The starting design is an 80-residue minibinder that lies against a strand and a neighbouring helix of its target, a PilZ domain-containing protein from Desulfovibrionaceae.

Target: MDAVERRAEKRVRPPGDAVLEFALWPAPPAAPARLPLAELGRPAASRRDGCRLVVADISAQGIGLTLDAPAAILDPLAAVPAFFLYLRLREYRPQTEGELLSLFFHAATARLTLSAGRLQAGLRFLRLGRGSPFDKALEFVDVSRFGAPGLASWIDAVVRGELRPDHDPAPGLNLDRLLDEPDVSGPLPAQGQDSPP

Starting design: SDREVIIRILEMVIENIEQGIAIEVEVELPDDEKPLEIEFADGDNPKLKIRYDGKKKVLKVDDKESAIKVLRRLIKKYSN

Predicted starting complex, target first:
């Protein structure tokens, strides 16, 4: 194993407030080279759904996560071999590096534990989505061997205790709008709940 | 249902075995029943370890079809 691969395998337990946003979608085991954002739809699990995510550990190559949620959310997620995973992570110091660390992964399930109200998953990052949130699609690049470089730098900052307090997050790659849009398909605000009378 | 989720998890494990992709699964069952545990380890000497009903079974995966057959028998058990 060469030195780049060893650095990508460094795992840390981040502070509890390091994850600002998250979302999960079931994904096919083979991700396309290009993912149209319109094809994602609503996340299967996100902060908006009342789900609670804890990052047990993270490296540039993978993440151990715990998701607390109702069975209706967890059961479909427990039987998929891969996920799309969106993470927005606390900025590290200095401010000019990685001011916006928003990451979109295609990740394979390596480990899974399902219990009542809880899913624990070990995910291996296969591909990293690149693009602006104003683009209509993400372009995937392979990160399975060497890991995600921006994440490796972020992990180094966690080890040094340099994570910035979250009181003025810098704007950046804005995938957060995927989390804020209601699941509506019609013209009326209430359509996501019931059809109007 | 719990049974339907378990069946789908077993199908996922079969796919991983077919593709040679290691996976570990644990499913806690209700009412203090012993958990279902499955580990497929790849590499030079692939193995499938299954624990259910409190009993451990270790199978060498020299022939993927033998390992998949055991998992399909579990699927049939949970389908009935």
């Amino acid at each position: 194993m060469d030195a780049v691969e060893r650095r990508a395998e460094k795992r840390v337990r981040p502070p509890g407030d390091a994850v600002l946003e998250f979302a999960l979608w079931p994904a096919p085991p083979a991700a396309p080279a290009r993912l149209p954002l319109a094809e994602l739809g609503r996340p299967a699990a996100s902060r908006r759904d009342g789900c609670r995510l804890v990052v047990a550990d993270i490296s540039a190559q993978g993440i151990g996560l715990t998701l607390d949620a109702p069975a209706a959310i967890l059961d479909p997620l427990a039987a998929v071999p891969a996920f799309f995973l969106y993470l927005r992570l606390r900025e590290y110091r200095p401010q000019t590096e990685g001011e916006l660390l928003s990451l979109f992964f295609h990740a394979a399930t390596a480990r899974l534990t399902l219990s009542a109200g809880r899913l624990q998953a070990g995910l291996r990052f296969l591909r990293l989505g690149r693009g602006s949130p104003f683009d209509k699609a993400l372009e995937f690049v392979d990160v399975s061997r060497f890991g995600a470089p921006g994440l490796a730098s972020w992990i180094d900052a966690v080890v040094r205790g340099e994570l910035r307090p979250d009181h003025d997050p810098a704007p950046g790659l804005n995938l957060d709008r995927l989390l804020d849009e209601p699941d509506v398909s019609g013209p009326l605000p209430a359509q996501g709940q019931d059809s109007p009378p | 249902s719990d049974r339907e989720v378990i069946i789908r998890i077993l199908e996922m494990v079969i796919e991983n075995i077919e593709q040679g992709i290691a996976i570990e699964v644990e499913v806690e069952l209700p009412d203090d029943e012993k958990p279902l545990e499955i580990e497929f380890a790849d590499g030079d000497n692939p193995k499938l370890k299954i624990r259910y009903d409190g009993k451990k079974k270790v199978l060498k995966v020299d022939d993927k079809e033998s390992a998949i057959k055991v998992l399909r028998r579990l699927i049939k058990k949970y389908s009935n």

The binder's first strand pairs with the target's: Glu24, Glu26 and, just beyond the strand, Glu28 form backbone hydrogen bonds with target Ala110, Leu112 and Leu114, while binder Val25 rests against target Leu112. Alongside, the binder's first helix lays Val5, Arg8, Ile9 and Met12 across target Asp75 and the nonpolar stretch from Ala78 to Pro81. All structures and binding effects here are computed rather than measured, and may be mistaken.

## Mutant 1: positions 8 and 24

The replacements are Arg8 to Ile and Glu24 to Asp. The arginine touches target Ala79; the glutamate pairs with target Ala110 and Leu112 and lies against Arg111. Predicted binding is greatly reduced. No reliable bound structure emerges, so contacts cannot show which replacement is responsible.

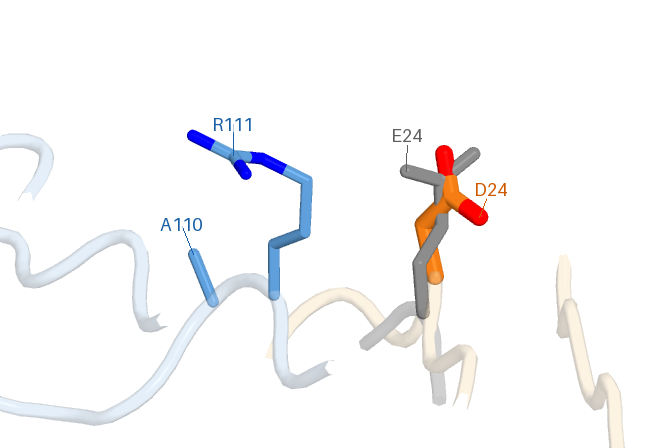
Glu24 to Asp overlaid on the earlier pose near target Ala110 and Arg111, with the old side chain gray, the new orange and target residues blue. Only one of the repeated predictions is pictured each time, with dashes for its possible hydrogen bonds; a bond that most other predictions lack is treated as absent in the text.

## Mutant 2: positions 8 and 25

Arg8 to Val and Val25 to Thr alter residues touching target Ala79 and Leu112, respectively. The mutant comes out far behind in the prediction and cannot be placed with confidence. Valine may suit the helix poorly, and threonine brings a hydroxyl to a nonpolar contact.

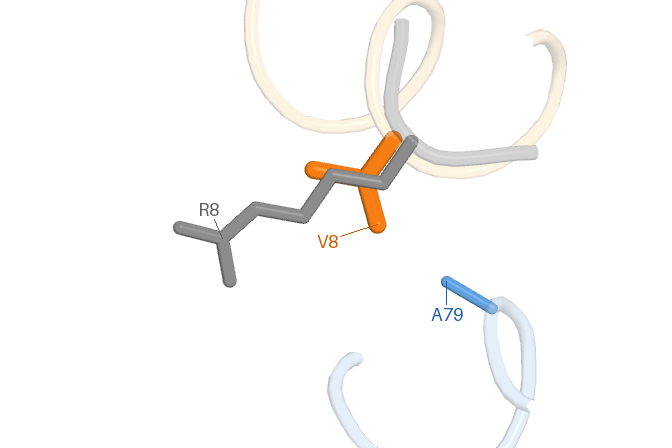
Arg8 to Val overlaid on the earlier pose, beside target Ala79.

## Mutant 3: positions 12 and 28

Met12 to Tyr is combined with Glu28 to Ile. The methionine covers target Ala79, Val80 and Pro81; the glutamate bonds to target Leu114 and touches Ser115. This pair is expected to reduce affinity sharply. The binding geometry is unresolved, but a rigid ring may not fit where flexible methionine does.

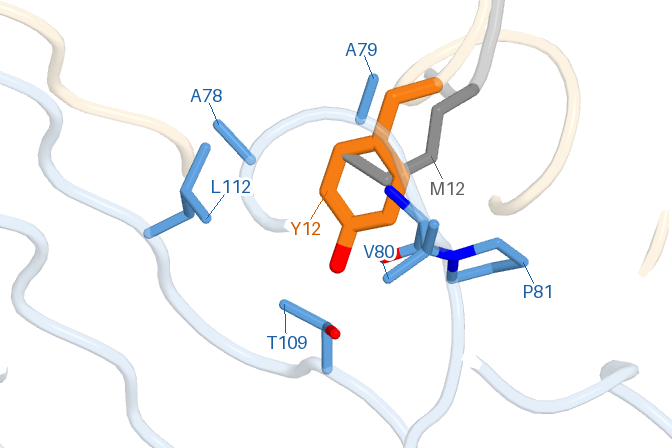
Met12 to Tyr on the earlier pose, with target Ala78 to Pro81, Thr109 and Leu112.

## Mutant 4: positions 12 and 28

Met12 to Tyr now accompanies Glu28 to Pro, affecting the same contacts. Predicted binding again falls steeply, with no dependable placement. The shared tyrosine is a suspect, although proline also lacks the backbone NH used in strand pairing.

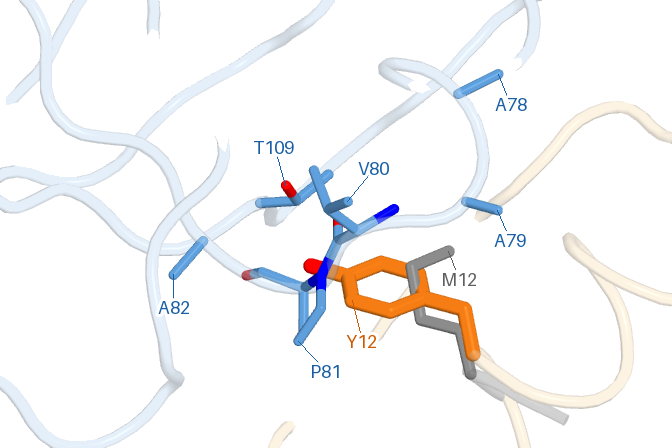
Met12 to Tyr on the earlier pose, with target Ala78 to Ala82 and Thr109.

## Mutant 5: positions 16 and 22

Asn16 to Leu changes a helix residue that grazes target Pro81 and Thr109, and Ala22 to Ser a loop residue that grazes target Thr109 and Ala110. Predicted binding is improved, and this becomes the best design so far.

Leu16 settles against target Pro81, while Ser22 stays marginal. Binder Val5 gains contact with target Leu114, and binder Glu28 loses target Ser115. Leucine plausibly helps by extending the helix's nonpolar face, though its effect is not isolated.

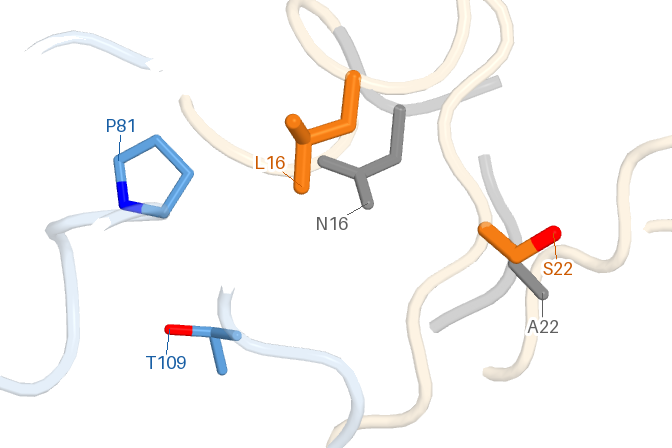
Asn16 to Leu and Ala22 to Ser, with target Pro81 and Thr109.

## Mutant 6: positions 23 and 29

Ile23 to Arg and Leu29 to Gly are made in mutant 5. The isoleucine lightly contacts target Thr109, Ala110 and Leu112; the leucine rests on target Leu114 and Ser115. A large loss of affinity is expected, and the bound arrangement is uncertain. Both replacements remove hydrophobic side chains that may support the paired strand.

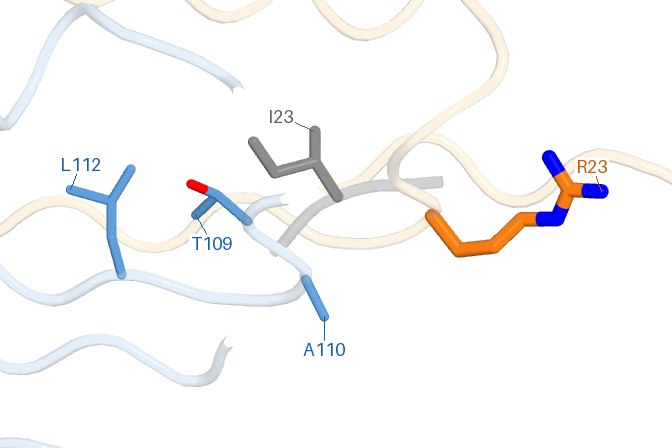
Ile23 to Arg on the earlier pose, near target Thr109, Ala110 and Leu112.

## Mutant 7: positions 24 and 25

Glu24 to Ala and Val25 to Arg change the side chains lying against target Arg111 and Leu112, respectively. The prediction puts this mutant far behind, without a convincing complex. Burying a charge against leucine is probably costly, and trimming the glutamate may contribute.

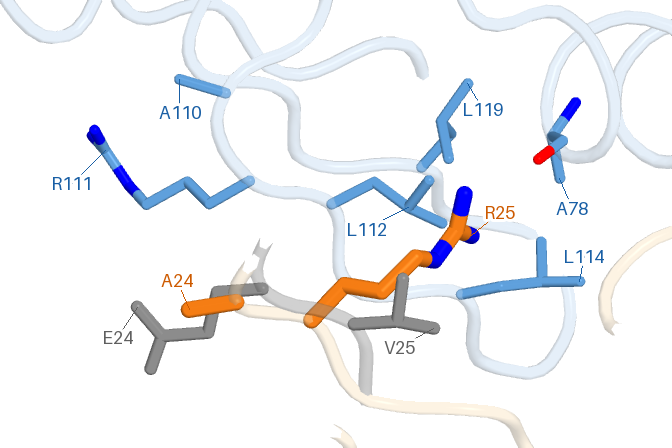
Glu24 to Ala and Val25 to Arg on the earlier pose, with target residues including Arg111, Leu112 and Leu114.

## Mutant 8: positions 8 and 29

Arg8 to Leu is paired with Leu29 to Ile. The arginine now only brushes target Ala79, while Leu29 contacts target Leu114 and Ser115. Predicted binding is much reduced. No trustworthy placement is available to explain why; the arginine's charge or the leucine's shape could matter.

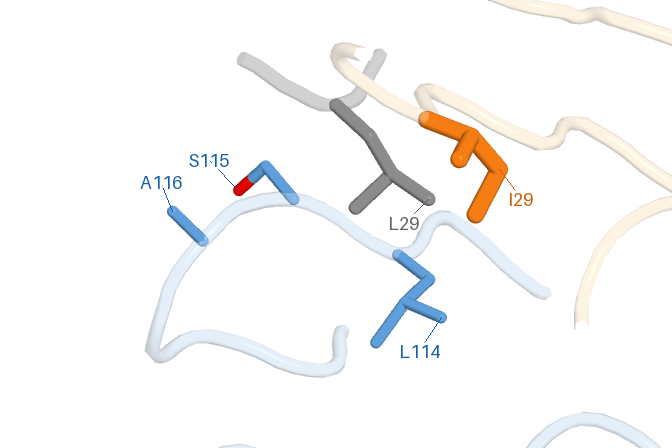
Leu29 to Ile, with target Leu114, Ser115 and Ala116.

## Mutant 9: positions 5 and 29

Val5 to Leu and Leu29 to Arg replace two residues that share target Leu114; the valine also touches target Asp75, and the leucine target Ser115. The mutant comes out behind in the prediction. Leu5 keeps only the Asp75 contact, and Arg29 finds no lasting partner, suggesting that covering target Leu114 matters.

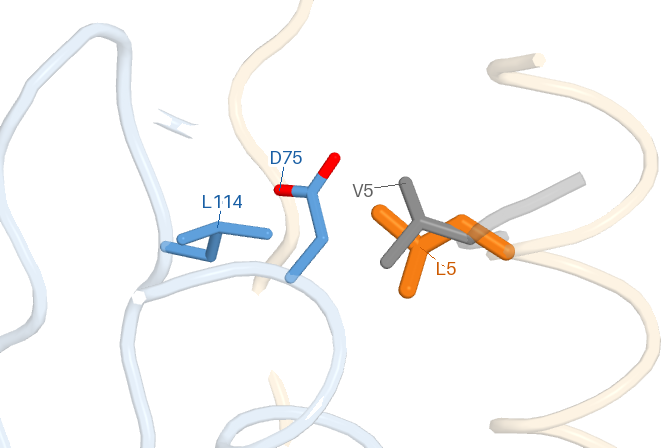
Val5 to Leu, with target Asp75 and Leu114.

## Mutant 10: positions 12 and 24

Met12 to Val shortens the side chain over target Ala79 to Pro81, and Glu24 to Gln neutralizes the one beside target Arg111. Together they are expected to reduce affinity greatly.

Val12 retains those neighbours, and Gln24 keeps its backbone bonds but leaves target Arg111. Binder Val5 and Ile9 lose target Leu114 and Ala79, respectively, while binder Arg8 and Ile23 gain target Ala79 and Ala110. The helix may be seated less favorably.

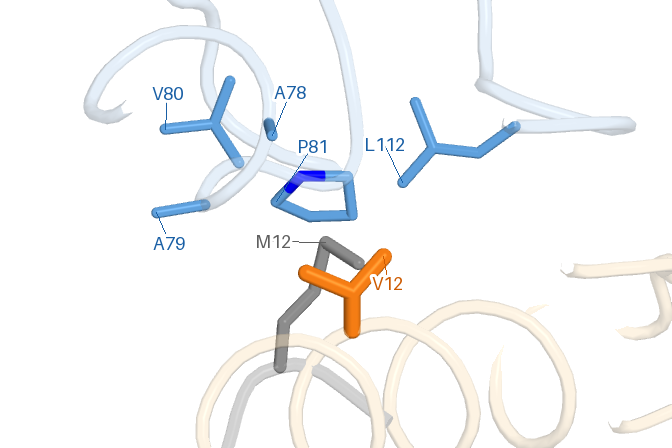
Met12 to Val, with target Ala78 to Pro81 and Leu112.

## Mutant 11: positions 26 and 59

Glu26 to Thr changes a residue that pairs with target Leu112 and Leu114 and touches Thr113. Leu59 to Met, in the binder's fourth strand, changes one without persistent target contact. The pair is expected to enhance affinity, and both replacements join the best design so far.

Thr26 keeps the same contacts, Met59 stays off the interface, and binder Glu28 regains target Ser115. Threonine's preference for strands may steady the pairing, although Met59 could act through the fold.

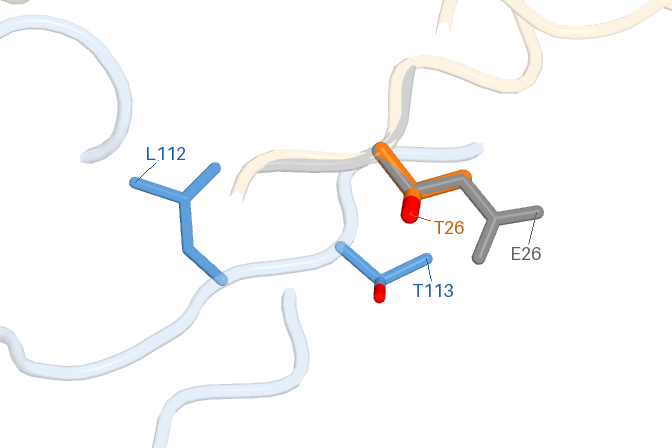
Glu26 to Thr, with target Leu112 and Thr113.

## Mutant 12: positions 8 and 24

Arg8 to Trp and Glu24 to Gln are made in mutant 11, where the arginine skims target Ala79 and the glutamate meets target Arg111. Predicted binding drops sharply, and no clear docking emerges. The bulky ring or either lost charge could be responsible.

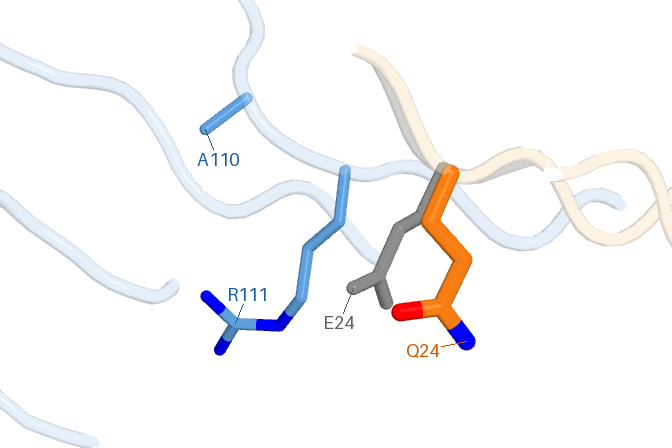
Glu24 to Gln on the earlier pose, near target Ala110 and Arg111.

## Mutant 13: positions 28 and 31

Glu28 to Asn comes with Asp31 to Tyr. The glutamate bonds to target Leu114 and touches Thr113 and Ser115; the aspartate just reaches target Ala116. Predicted binding is essentially unchanged, so neither is kept. Asn28 preserves the backbone bond and adds a hydrogen bond to target Ser115 but loses Thr113, perhaps an even trade. Tyr31 makes no stable contact.

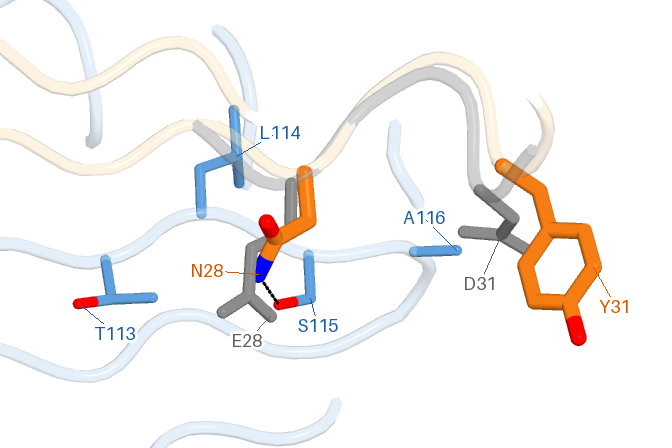
Glu28 to Asn and Asp31 to Tyr, with target Thr113 to Ala116.

## Mutant 14: positions 24 and 28

Glu24 to Tyr and Glu28 to Asn replace one acid beside target Arg111 and another beside target Thr113 and Ser115. The mutant comes out about level in the prediction and is not retained. Tyr24 still lies against the arginine, while Asn28 keeps only its backbone bond. Intact strand pairing at both positions may explain the tolerance.

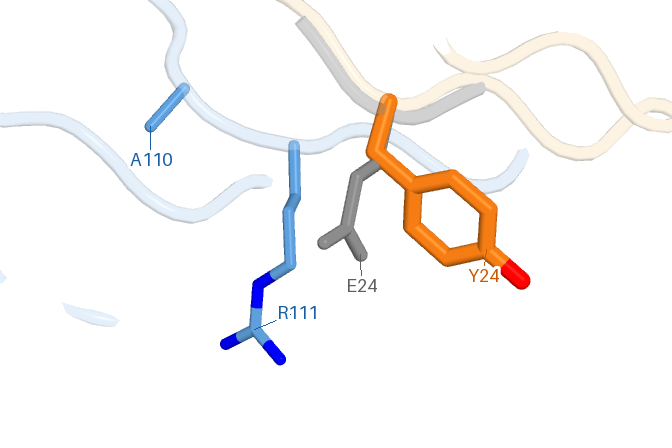
Glu24 to Tyr, with target Ala110 and Arg111.

## Mutant 15: positions 24 and 28

Glu24 to Asp and Glu28 to Lys affect those same contacts. Expected affinity hardly moves, and mutant 11 remains the best design so far. The backbone bonds persist, with Asp24 against target Arg111 and Lys28 against target Ser115. Tolerance of aspartate points toward Ile8 as the problem in mutant 1, although the backgrounds differ.

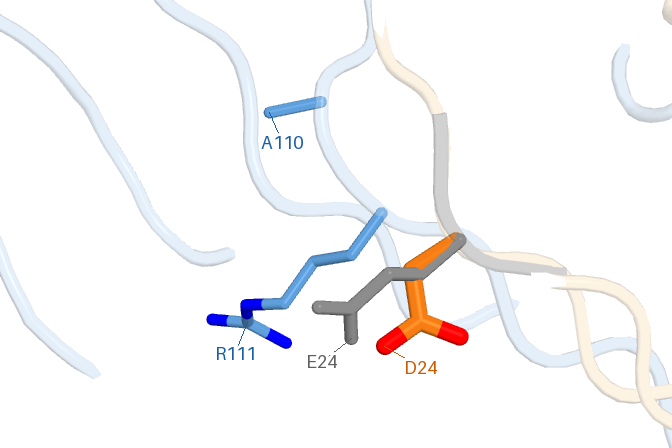
Glu24 to Asp, with target Ala110 and Arg111.

## Mutant 16: positions 19 and 23

Gln19 to Ala shortens a residue grazing target Pro29, and Ile23 to Val one grazing target Thr109 and Ala110. Predicted binding is about the same, and neither is carried forward.

Ala19 now sits against target Pro29, and Val23 against target Ala110. Binder Ile9, Glu15 and Leu16 gain target Leu112, Pro81 and Thr109, respectively, while binder Glu28 loses target Ser115. The added contacts bring no evident benefit, for reasons that are unclear.

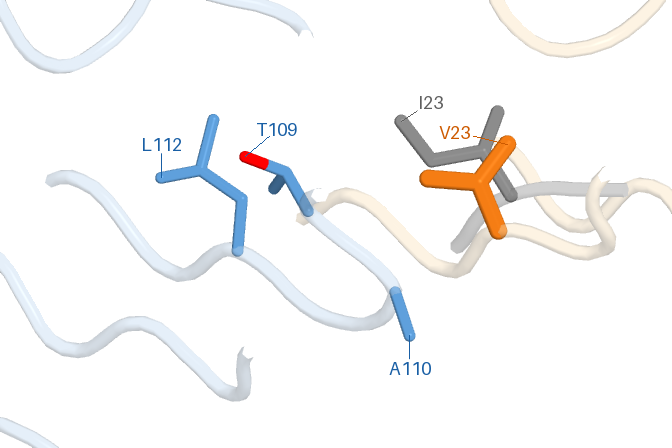
Ile23 to Val, with target Thr109, Ala110 and Leu112.

## Mutant 17: positions 25 and 28

Val25 to Arg changes the residue against target Leu112, and Glu28 to Phe the one along target Thr113 to Ser115. This mutant falls far behind in the prediction, with no reliable binding mode. As in mutant 7, a charge at a nonpolar contact is the likely cause, though phenylalanine may contribute.

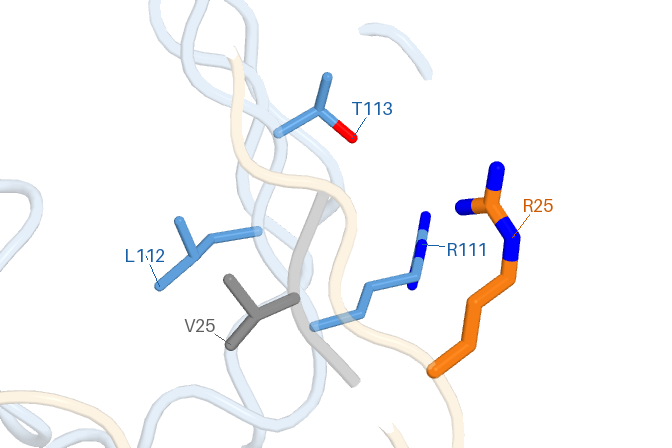
Val25 to Arg on the earlier pose, near target Arg111, Leu112 and Thr113.

## The final design and what the target favors

The best design overall is mutant 11, carrying Asn16 to Leu, Ala22 to Ser, Glu26 to Thr and Leu59 to Met. Its predicted binding is far better than the starting design's, and its interface is modelled with confidence.

Final design: SDREVIIRILEMVIELIEQGISIEVTVELPDDEKPLEIEFADGDNPKLKIRYDGKKKVMKVDDKESAIKVLRRLIKKYSN

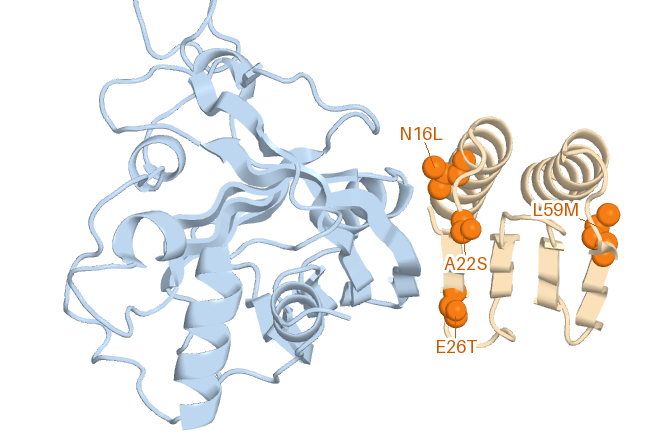
The final complex, with the target pale blue, the binder pale orange and side chains that differ from the start as orange spheres.

The predictions favor a binder whose backbone at positions 24, 26 and 28 pairs with target Ala110, Leu112 and Leu114. Strand-friendly threonine suits position 26. Position 24 accepts Glu, Asp or Tyr, each touching target Arg111, and position 28 accepts polar Glu, Asn or Lys, so neither seems to need a particular charge.

Around this pairing, the predictions favor nonpolar binder side chains: Val5 and Leu29 over target Leu114, Val25 on target Leu112, and Ile9, flexible Met12 and Leu16 across target Ala78 to Pro81.

They disfavor mutants with polar or charged residues at binder position 25, Tyr or Val at 12, Arg at 23, Gln or Ala at 24, nonpolar residues at 28, or replacements of Val5 or Leu29. Every mutant exchanging Arg8 for a hydrophobic residue also fares badly, despite that arginine's slight contact. Because all replacements come in pairs, these cautions are firmest where a pattern recurs with different partners, as at positions 8, 12, 25 and 29.